# A nanobody against a bacterial DUF6968 protein

The target is a bacterial DUF6968 domain-containing protein, and its sequence may represent just one domain.

Target sequence: MKKTLVTARFDVVNPEGEQLRLKIAIYRPRPDTRSANGDYRCKVKLAGLRDKTFIHGIDALQALSLALAFVESELRAFSDAGWQFYQPGCADQPVDISACYFPML

The site combines a strand, the loops near it and one face of a helix. The binder is a nanobody of 118 residues.

Starting binder: QVQLVQSGGGLVQAGGSLRLSCAASVRGVRINVMGWYRQAPGKQRELVADISYDGTTNYADSGKGRFTISRDNAKNTVYLQMNRLKPEDTAVYYCHAFGLLNGVQVAWGQGTQVTVSS

Here is the predicted structure of the unmutated complex.
């Protein structure tokens, strides 16, 4: 049974005023039974873009870490294309994805 | 760093087919997600299809049922078969790769023009 680990939602608006609702789901990493190396895979859903993607790692921690990086890469692509992020229901409160969710340490 | 080299593309009449290929320049490296995006003039870049290392696929609605993505893990190569092409499919197609197992790498191909005439 696959269990959702975390979710997040954003409203995004491009420079032309088009709006999209993004829904992100990251699931608990699980062993990849087809891997000879004991790899794990982490399911990610990005509703509005794609149904599901599996991110592989050498263990559960790496699979989860890379799944988070995959989400970051996808959200940065929206930001790079000029989309503005907002919290759902707070259309007057823009979100700086990099500062709030993926700070550089 | 990983370089992605694209081949394929070109001009085709509506209803025709094209196959795009994209090979990563590295060997002995497992790439997590490979895929294709496209960008038409005046439009933003959009996902066309991607494929996980285990073969799990995603397709954008615009190409669903007409496009097929596949990959050869031994060659680190991804393919996009595009059938029943429409003028609306005219765009620059970009190969994309995410995630080496040893790090967070993102790579983009150089782009290839696909033009579908009516």
């Amino acid at each position: 049974m696959k269990k959702t680990l975390v979710t997040a939602r954003f409203d995004v608006v491009n420079p032309e005023g088009e709006q999209l609702r993004l829904k992100i789901a990251i699931y608990r990493p699980r062993p990849d039974t087809r891997s000879a190396n004991g790899d794990y895979r982490c399911k990610v859903k990005l509703a509005g873009l794609r149904d599901k993607t599996f991110i592989h790692g050498i263990d559960a921690l790496q699979a989860l870490s890379l799944a988070l990086a995959f989400v970051e890469s996808e959200l940065r692509a929206f930001s790079d294309a000029g989309w503005q992020f907002y919290q759902p229901g707070c259309a007057d409160q823009p979100v700086d994805i990099s500062a709030c969710y993926f700070p550089m340490l | 760093q990983v370089q992605l080299v694209q081949s394929g593309g070109g001009l085709v009449q509506a209803g025709g087919s094209l196959r795009l290929s994209c090979a990563a320049s590295v060997r002995g490296v497992r790439i997590n997600v490979m895929g294709w995006y496209r960008q038409a003039p005046g439009k933003q870049r959009e996902l066309v299809a991607d494929i996980s290392y285990d073969g799990t696929t995603n397709y954008a609605d615009s190409g669903k049922g007409r496009f097929t993505i596949s990959r050869d893990n031994a060659k680190n190569t991804v393919y996009l078969q595009m059938n029943r092409l429409k003028p609306e499919d005219t765009a620059v197609y970009y190969c994309h790769a995410f995630g080496l197992l040893n790090g967070v790498q993102v790579a983009w191909g150089q782009g290839t023009q696909v033009t579908v005439s009516s």

All structures here are computer models, and every effect on binding is predicted from them rather than measured. Numbering runs sequentially along each chain, without an antibody scheme. Each variant is built on, and compared with, the best design so far, called the reference. Replacements are always in the binder.

## CDR2 at the target's arginines, CDR3 at the helix

Replacing Asp54 with Asn and His96 with Tyr is predicted to weaken binding. In the reference, CDR2's Asp54 forms salt bridges with target Arg34 and Arg41, hydrogen-bonds to Arg34 through its backbone, and rests on target Phe54 and His56. CDR3's His96 only grazes target Glu74. The variant cannot be placed reliably, so its contacts are unknown.

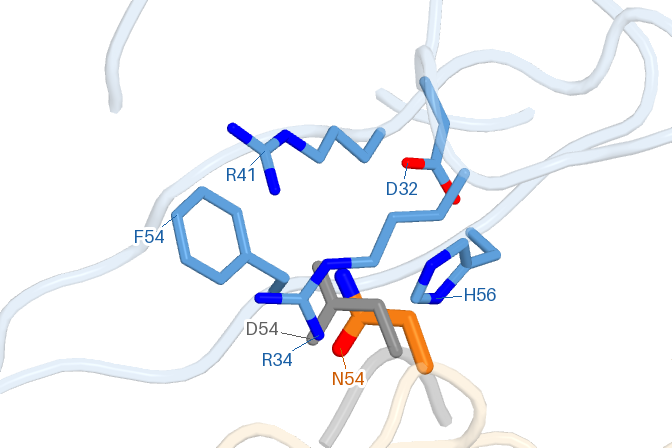
Asp54 to Asn near target Arg34 and Arg41, with the old side chain gray, the new one orange and target residues blue. These views use one predicted model apiece and draw its polar contacts as dashes; the text counts only contacts that most of the models share.

Asp54 to Asn alone renders the binder less potent in the prediction, again without a trustworthy pose. Asn keeps the shape of Asp but lacks the charge for salt bridges, although one variant cannot establish that charge is the cause.

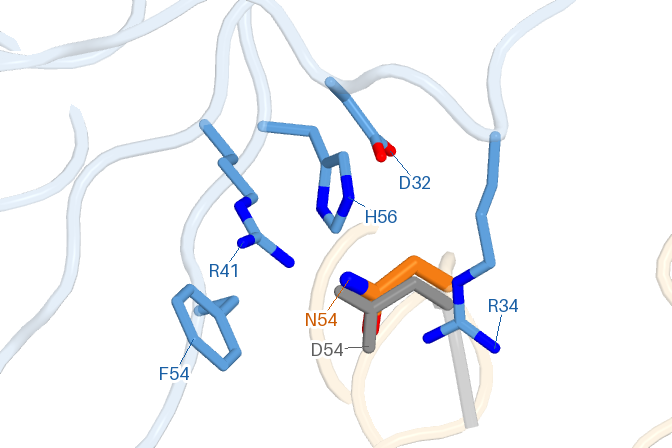
Asp54 to Asn beside target Arg34, Arg41, Phe54 and His56.

Asp54 to Gln with Phe98 to Leu appears detrimental to predicted binding. Phe98, in CDR3, normally lies against target Ile55, Ala69, Phe70 and Ser73, and Leu offers that patch less surface. With an uncertain pose, neither replacement can be singled out.

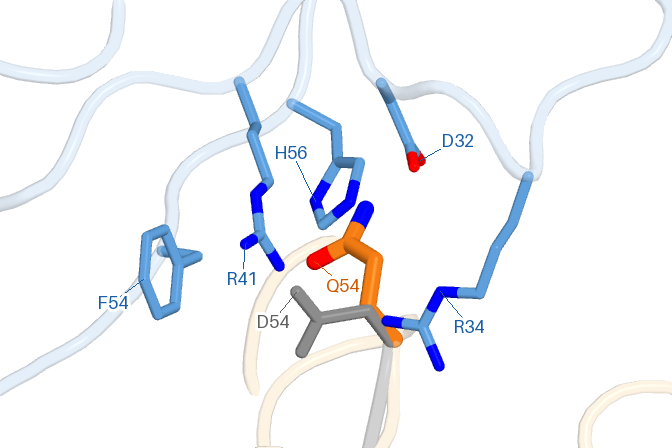
Asp54 to Gln, laid onto the earlier design's pose, near target Arg34 and Arg41.

For Asp54 to Tyr with Phe98 to Trp, computed affinity stays about level. Tyr54 gives up the salt bridges but lies against target Arg34, Ser35, Asp39 and His56, hydrogen-bonding to Ser35 and Asp39. Trp98 keeps the old patch, reaches target Leu66 and hydrogen-bonds to Ser73. Some contacts of binder Val33, Asp50 and Ser52 lapse, so gains and losses may cancel.

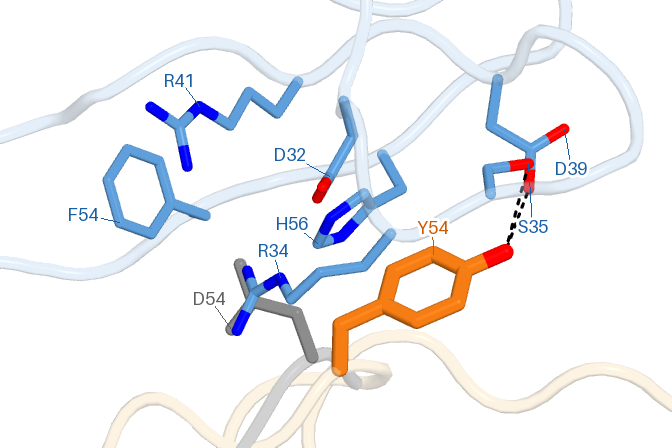
Asp54 to Tyr among target Arg34, Ser35, Asp39 and His56.

Relative to the reference, Asp54 to Glu with Thr56 to Asp gives a roughly equivalent predicted binder. Glu54 leans on target Arg34, Ser35 and His56, while Asp56 takes over the salt bridges to Arg34 and Arg41. Position 56 still touches target Phe54 but leaves Lys52. The arginines can apparently be served from either position.

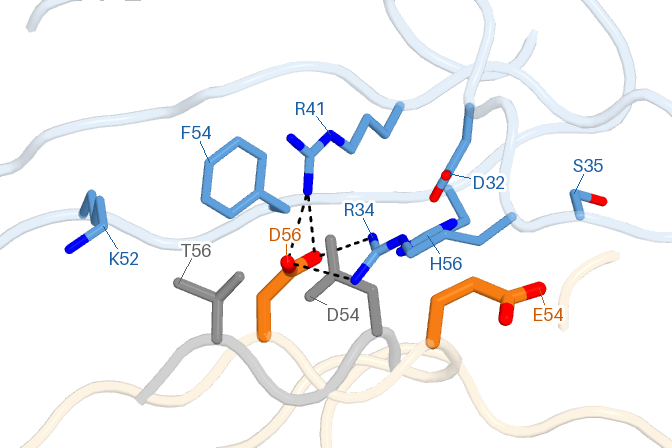
Asp54 to Glu and Thr56 to Asp near target Arg34, Arg41 and Phe54.

Asp54 to Ser with Phe98 to Leu is predicted to weaken binding greatly. Both side chains shrink, potentially giving up the salt bridges and some helix packing together, but there is no dependable pose to confirm this.

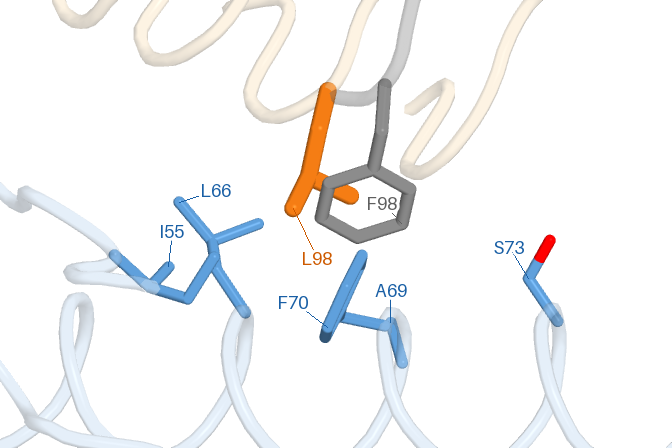
Phe98 to Leu facing target Ile55, Leu66, Ala69, Phe70 and Ser73.

Asp54 to Leu leaves the binder neither more nor less potent in the model. Leu54 keeps the backbone hydrogen bond and nestles against target Asp32, Arg34, Ser35 and His56. The salt bridges are therefore dispensable, perhaps because packing can substitute, and lost charge alone cannot explain the Asn result. The starting design remains the reference.

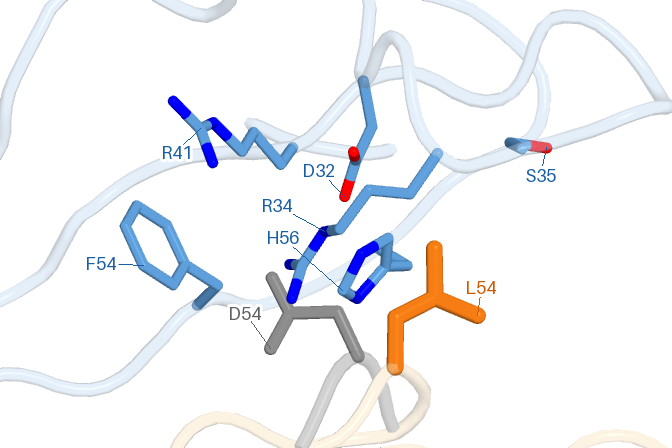
Asp54 to Leu against target Asp32, Arg34, Ser35 and His56.

## The binder's loops along the target strand

Asn32 to Gln with Val33 to Ile appears harmful to modelled binding. In CDR1, Asn32 lies on target Ile55 and His56 and hydrogen-bonds to the His56 backbone, while Val33 touches target Thr53 and Phe70. Both replacements add a carbon, but the unresolved pose cannot show whether either crowds the site.

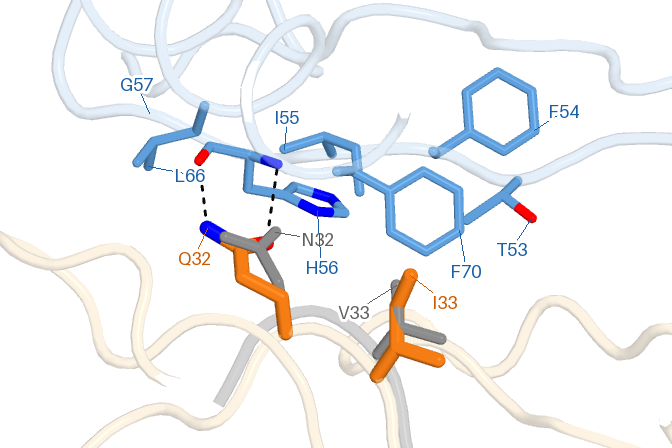
Asn32 to Gln and Val33 to Ile near target Thr53, Ile55, His56 and Phe70.

With Asn32 to Gln and Leu101 to Ser, computed affinity falls. Gln32 preserves the contacts of Asn. CDR3's Leu101 covers target His56 and makes a backbone hydrogen bond to target Gln62, whereas Ser101 merely brushes Gln62. Binder Val33, Ser52 and Tyr53 also lose packing against the strand, suggesting a looser fit.

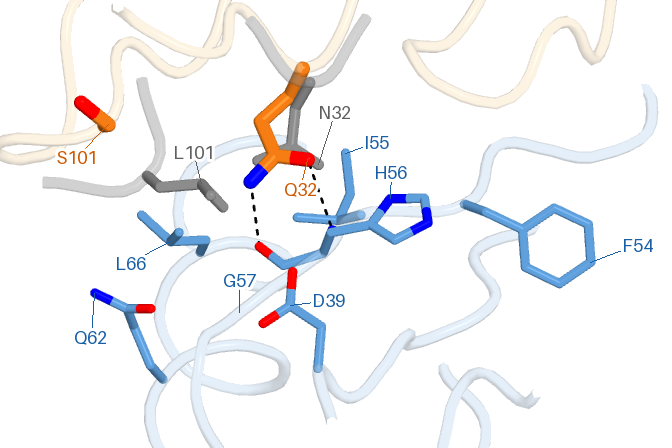
Asn32 to Gln and Leu101 to Ser near target Ile55, His56 and Gln62.

Against the reference, Thr57 to Ala with Leu101 to His makes a better predicted binder. CDR2 position 57 has no lasting target contact before or after, and His101 does not maintain those of Leu. The contacts do not explain the gain. Both replacements are carried forward in the new reference.

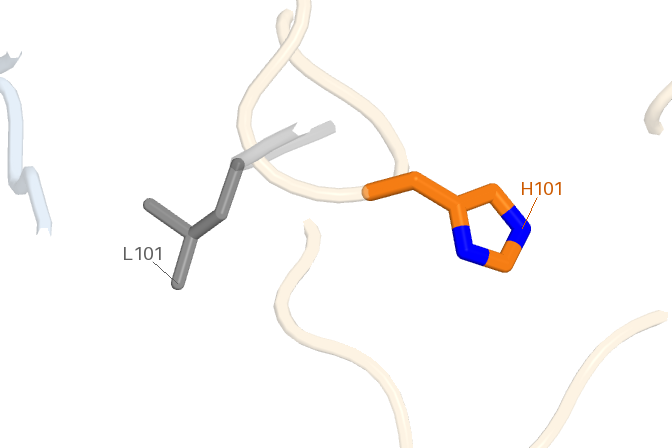
Leu101 to His, with the old binder laid onto the new pose and no target residue close enough to draw.

Tyr53 to Ile with Thr56 to Leu is expected to weaken binding. These CDR2 positions keep their partners: 53 meets target His56, and 56 meets target Lys52 and Phe54. Binder His101 gains a backbone hydrogen bond to target Gln62, but binder Ser52 loses its bond to the strand, and binder Arg30 and Asp50 lose packing. The branched side chains may seat the loop less well.

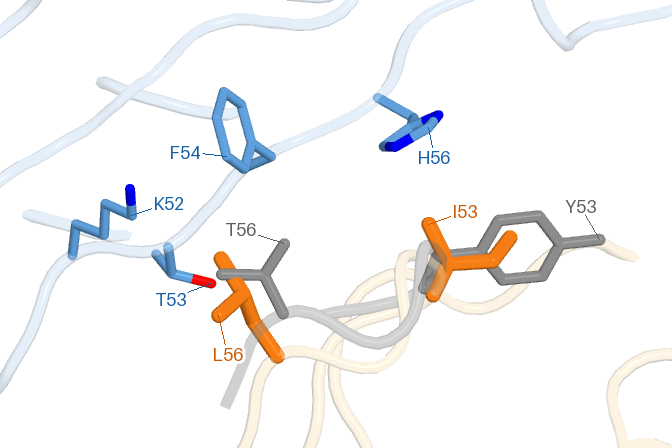
Tyr53 to Ile and Thr56 to Leu beside target Lys52, Phe54 and His56.

Asn32 to Gln alone renders the binder less potent in the prediction. Its own contacts persist, yet binder Tyr53 leaves target His56, and hydrogen bonds vanish from binder Gln44 to target Trp83 and from binder Asn58 to target Thr53. The longer amide may shift its surroundings to reach the same backbone. It could also account for both earlier Gln32 results.

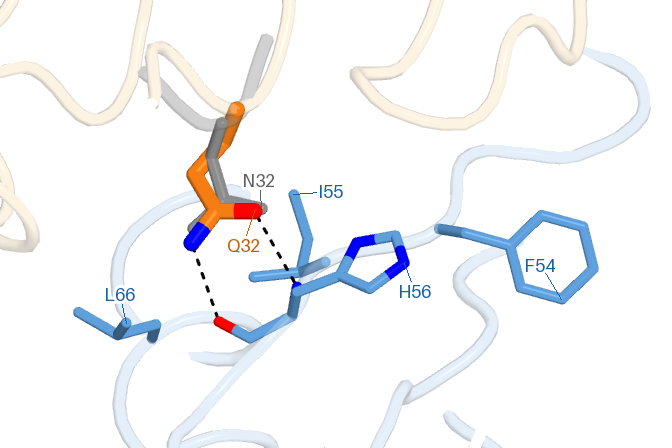
Asn32 to Gln beside target Phe54, Ile55 and His56.

Thr56 to Met with Gly99 to Leu appears beneficial to predicted binding. Flexible Met56 lies on target Lys52 and Phe54, as Thr did. CDR3 position 99 has no persistent contact either way, but neighbouring Leu100 now reaches target Leu66, possibly because replacing Gly reshapes the loop. Binder Ser52 loses its strand hydrogen bond, and Phe98 leaves target Ser73. The credit cannot be divided, and both replacements enter the reference.

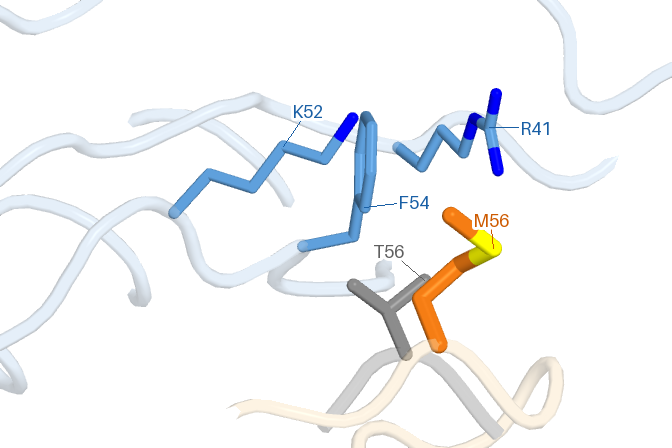
Thr56 to Met near target Arg41, Lys52 and Phe54.

With Val33 to Ile, computed affinity rises. Val33 touches only target Phe70 in the current reference, whereas Ile33 also reaches target Thr53 and Ile55. The extra carbon probably fills hydrophobic space between strand and helix. Binder Ser52 regains its hydrogen bond to the target Phe54 backbone. Ile33 is kept, and its earlier pairing with Gln32 shows how a combined test can mask a useful replacement.

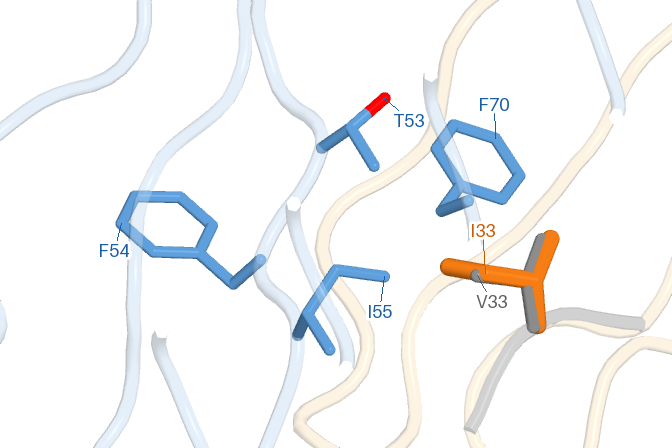
Val33 to Ile among target Thr53, Ile55 and Phe70.

## Around target Arg50

Compared with the reference, Asn58 to Tyr with Phe98 to Val makes a much poorer predicted binder. CDR2's Asn58 sits against target Arg50 and Lys52 and hydrogen-bonds to Thr53 and the backbones of Asp51 and Lys52. Tyr is unlikely to reproduce that compact network, and Val offers less cover for target Ala69 and Phe70. No credible pose emerges, so either or both may be responsible.

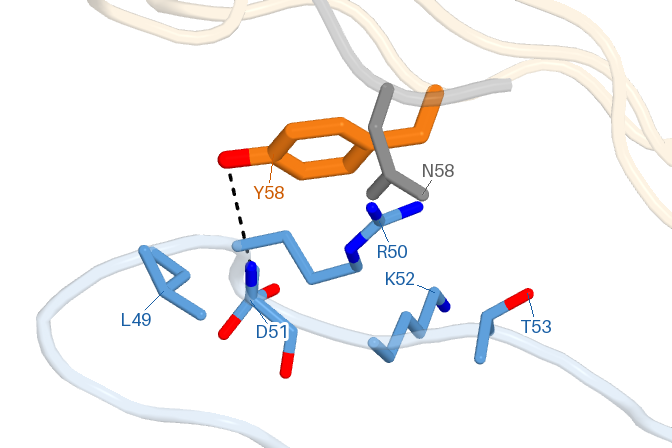
Asn58 to Tyr beside target Arg50, Asp51, Lys52 and Thr53.

Asp50 to Asn with Tyr53 to Leu is predicted to weaken binding sharply. CDR2's Asp50 forms a salt bridge with target Arg50, while Asn50 only skims target Thr53. Framework residues Tyr37 and Leu47 also lose Arg50, suggesting that the charge helps hold this arginine in place. Leu53 still touches target His56, but binder Asp54 ends up near the like-charged target Asp32.

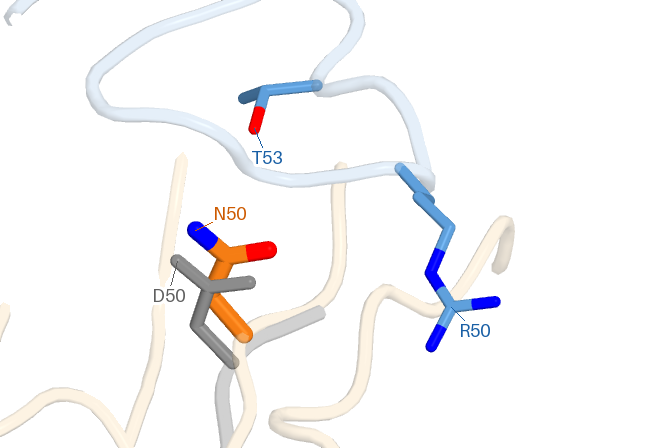
Asp50 to Asn near target Arg50 and Thr53.

Asp50 to Gln renders the binder less potent in the model. Gln50 touches target Arg50 and hydrogen-bonds to target Glu74, but the salt bridge is gone and binder Ser52 detaches from target Phe54. Both amides tried here point to a preference for negative charge.

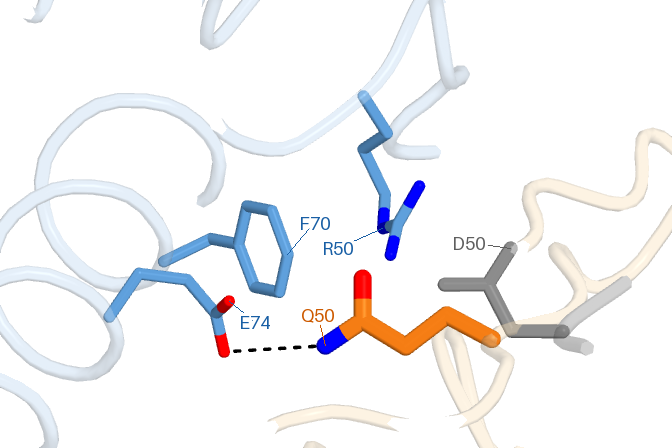
Asp50 to Gln near target Arg50, Phe70 and Glu74.

## What the target asks of a binder

The best design carries Val33 to Ile, Thr56 to Met, Thr57 to Ala, Gly99 to Leu and Leu101 to His. Its interface is modelled with confidence, and it is predicted to bind far better than the start.

Final binder: QVQLVQSGGGLVQAGGSLRLSCAASVRGVRINIMGWYRQAPGKQRELVADISYDGMANYADSGKGRFTISRDNAKNTVYLQMNRLKPEDTAVYYCHAFLLHNGVQVAWGQGTQVTVSS

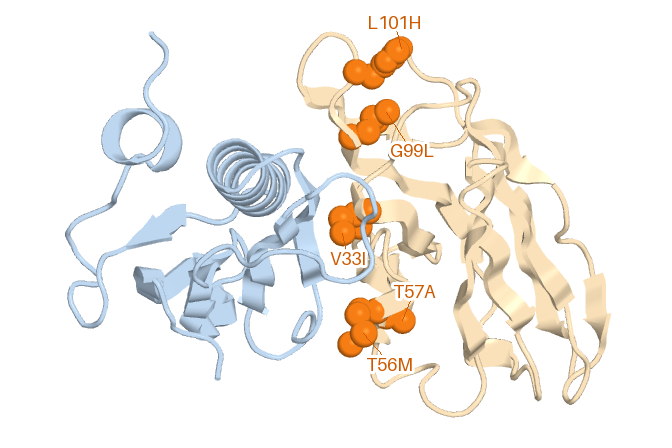
The final complex, with the target pale blue, the binder pale orange and side chains that differ from the start as orange spheres.

Along the target strand, the predictions favor compact polar side chains that bond to its backbone: binder Asn32, Ser52 and Asn58. Between strand and helix they favor the hydrophobic Ile33, while binder Phe98, Leu100 and Val104 cover the helix. Binder Tyr53 and Met56 supply packing on target His56 and Phe54, though Met56, like Ala57, Leu99 and His101, is never tested alone.

Among the charges, the predictions favor binder Asp50 facing target Arg50, supported by framework Tyr37 and Leu47. Binder Arg30 pairs with target Asp39 and is never varied. Position 54 is more tolerant, accepting either Asp for salt bridges or Leu for packing.

The predictions argue against Gln at 32, Asn at 54 and neutral amides at 50. Smaller side chains at 98, aliphatic ones at 53 and Tyr at 58 also warrant caution, although they appear only alongside other replacements.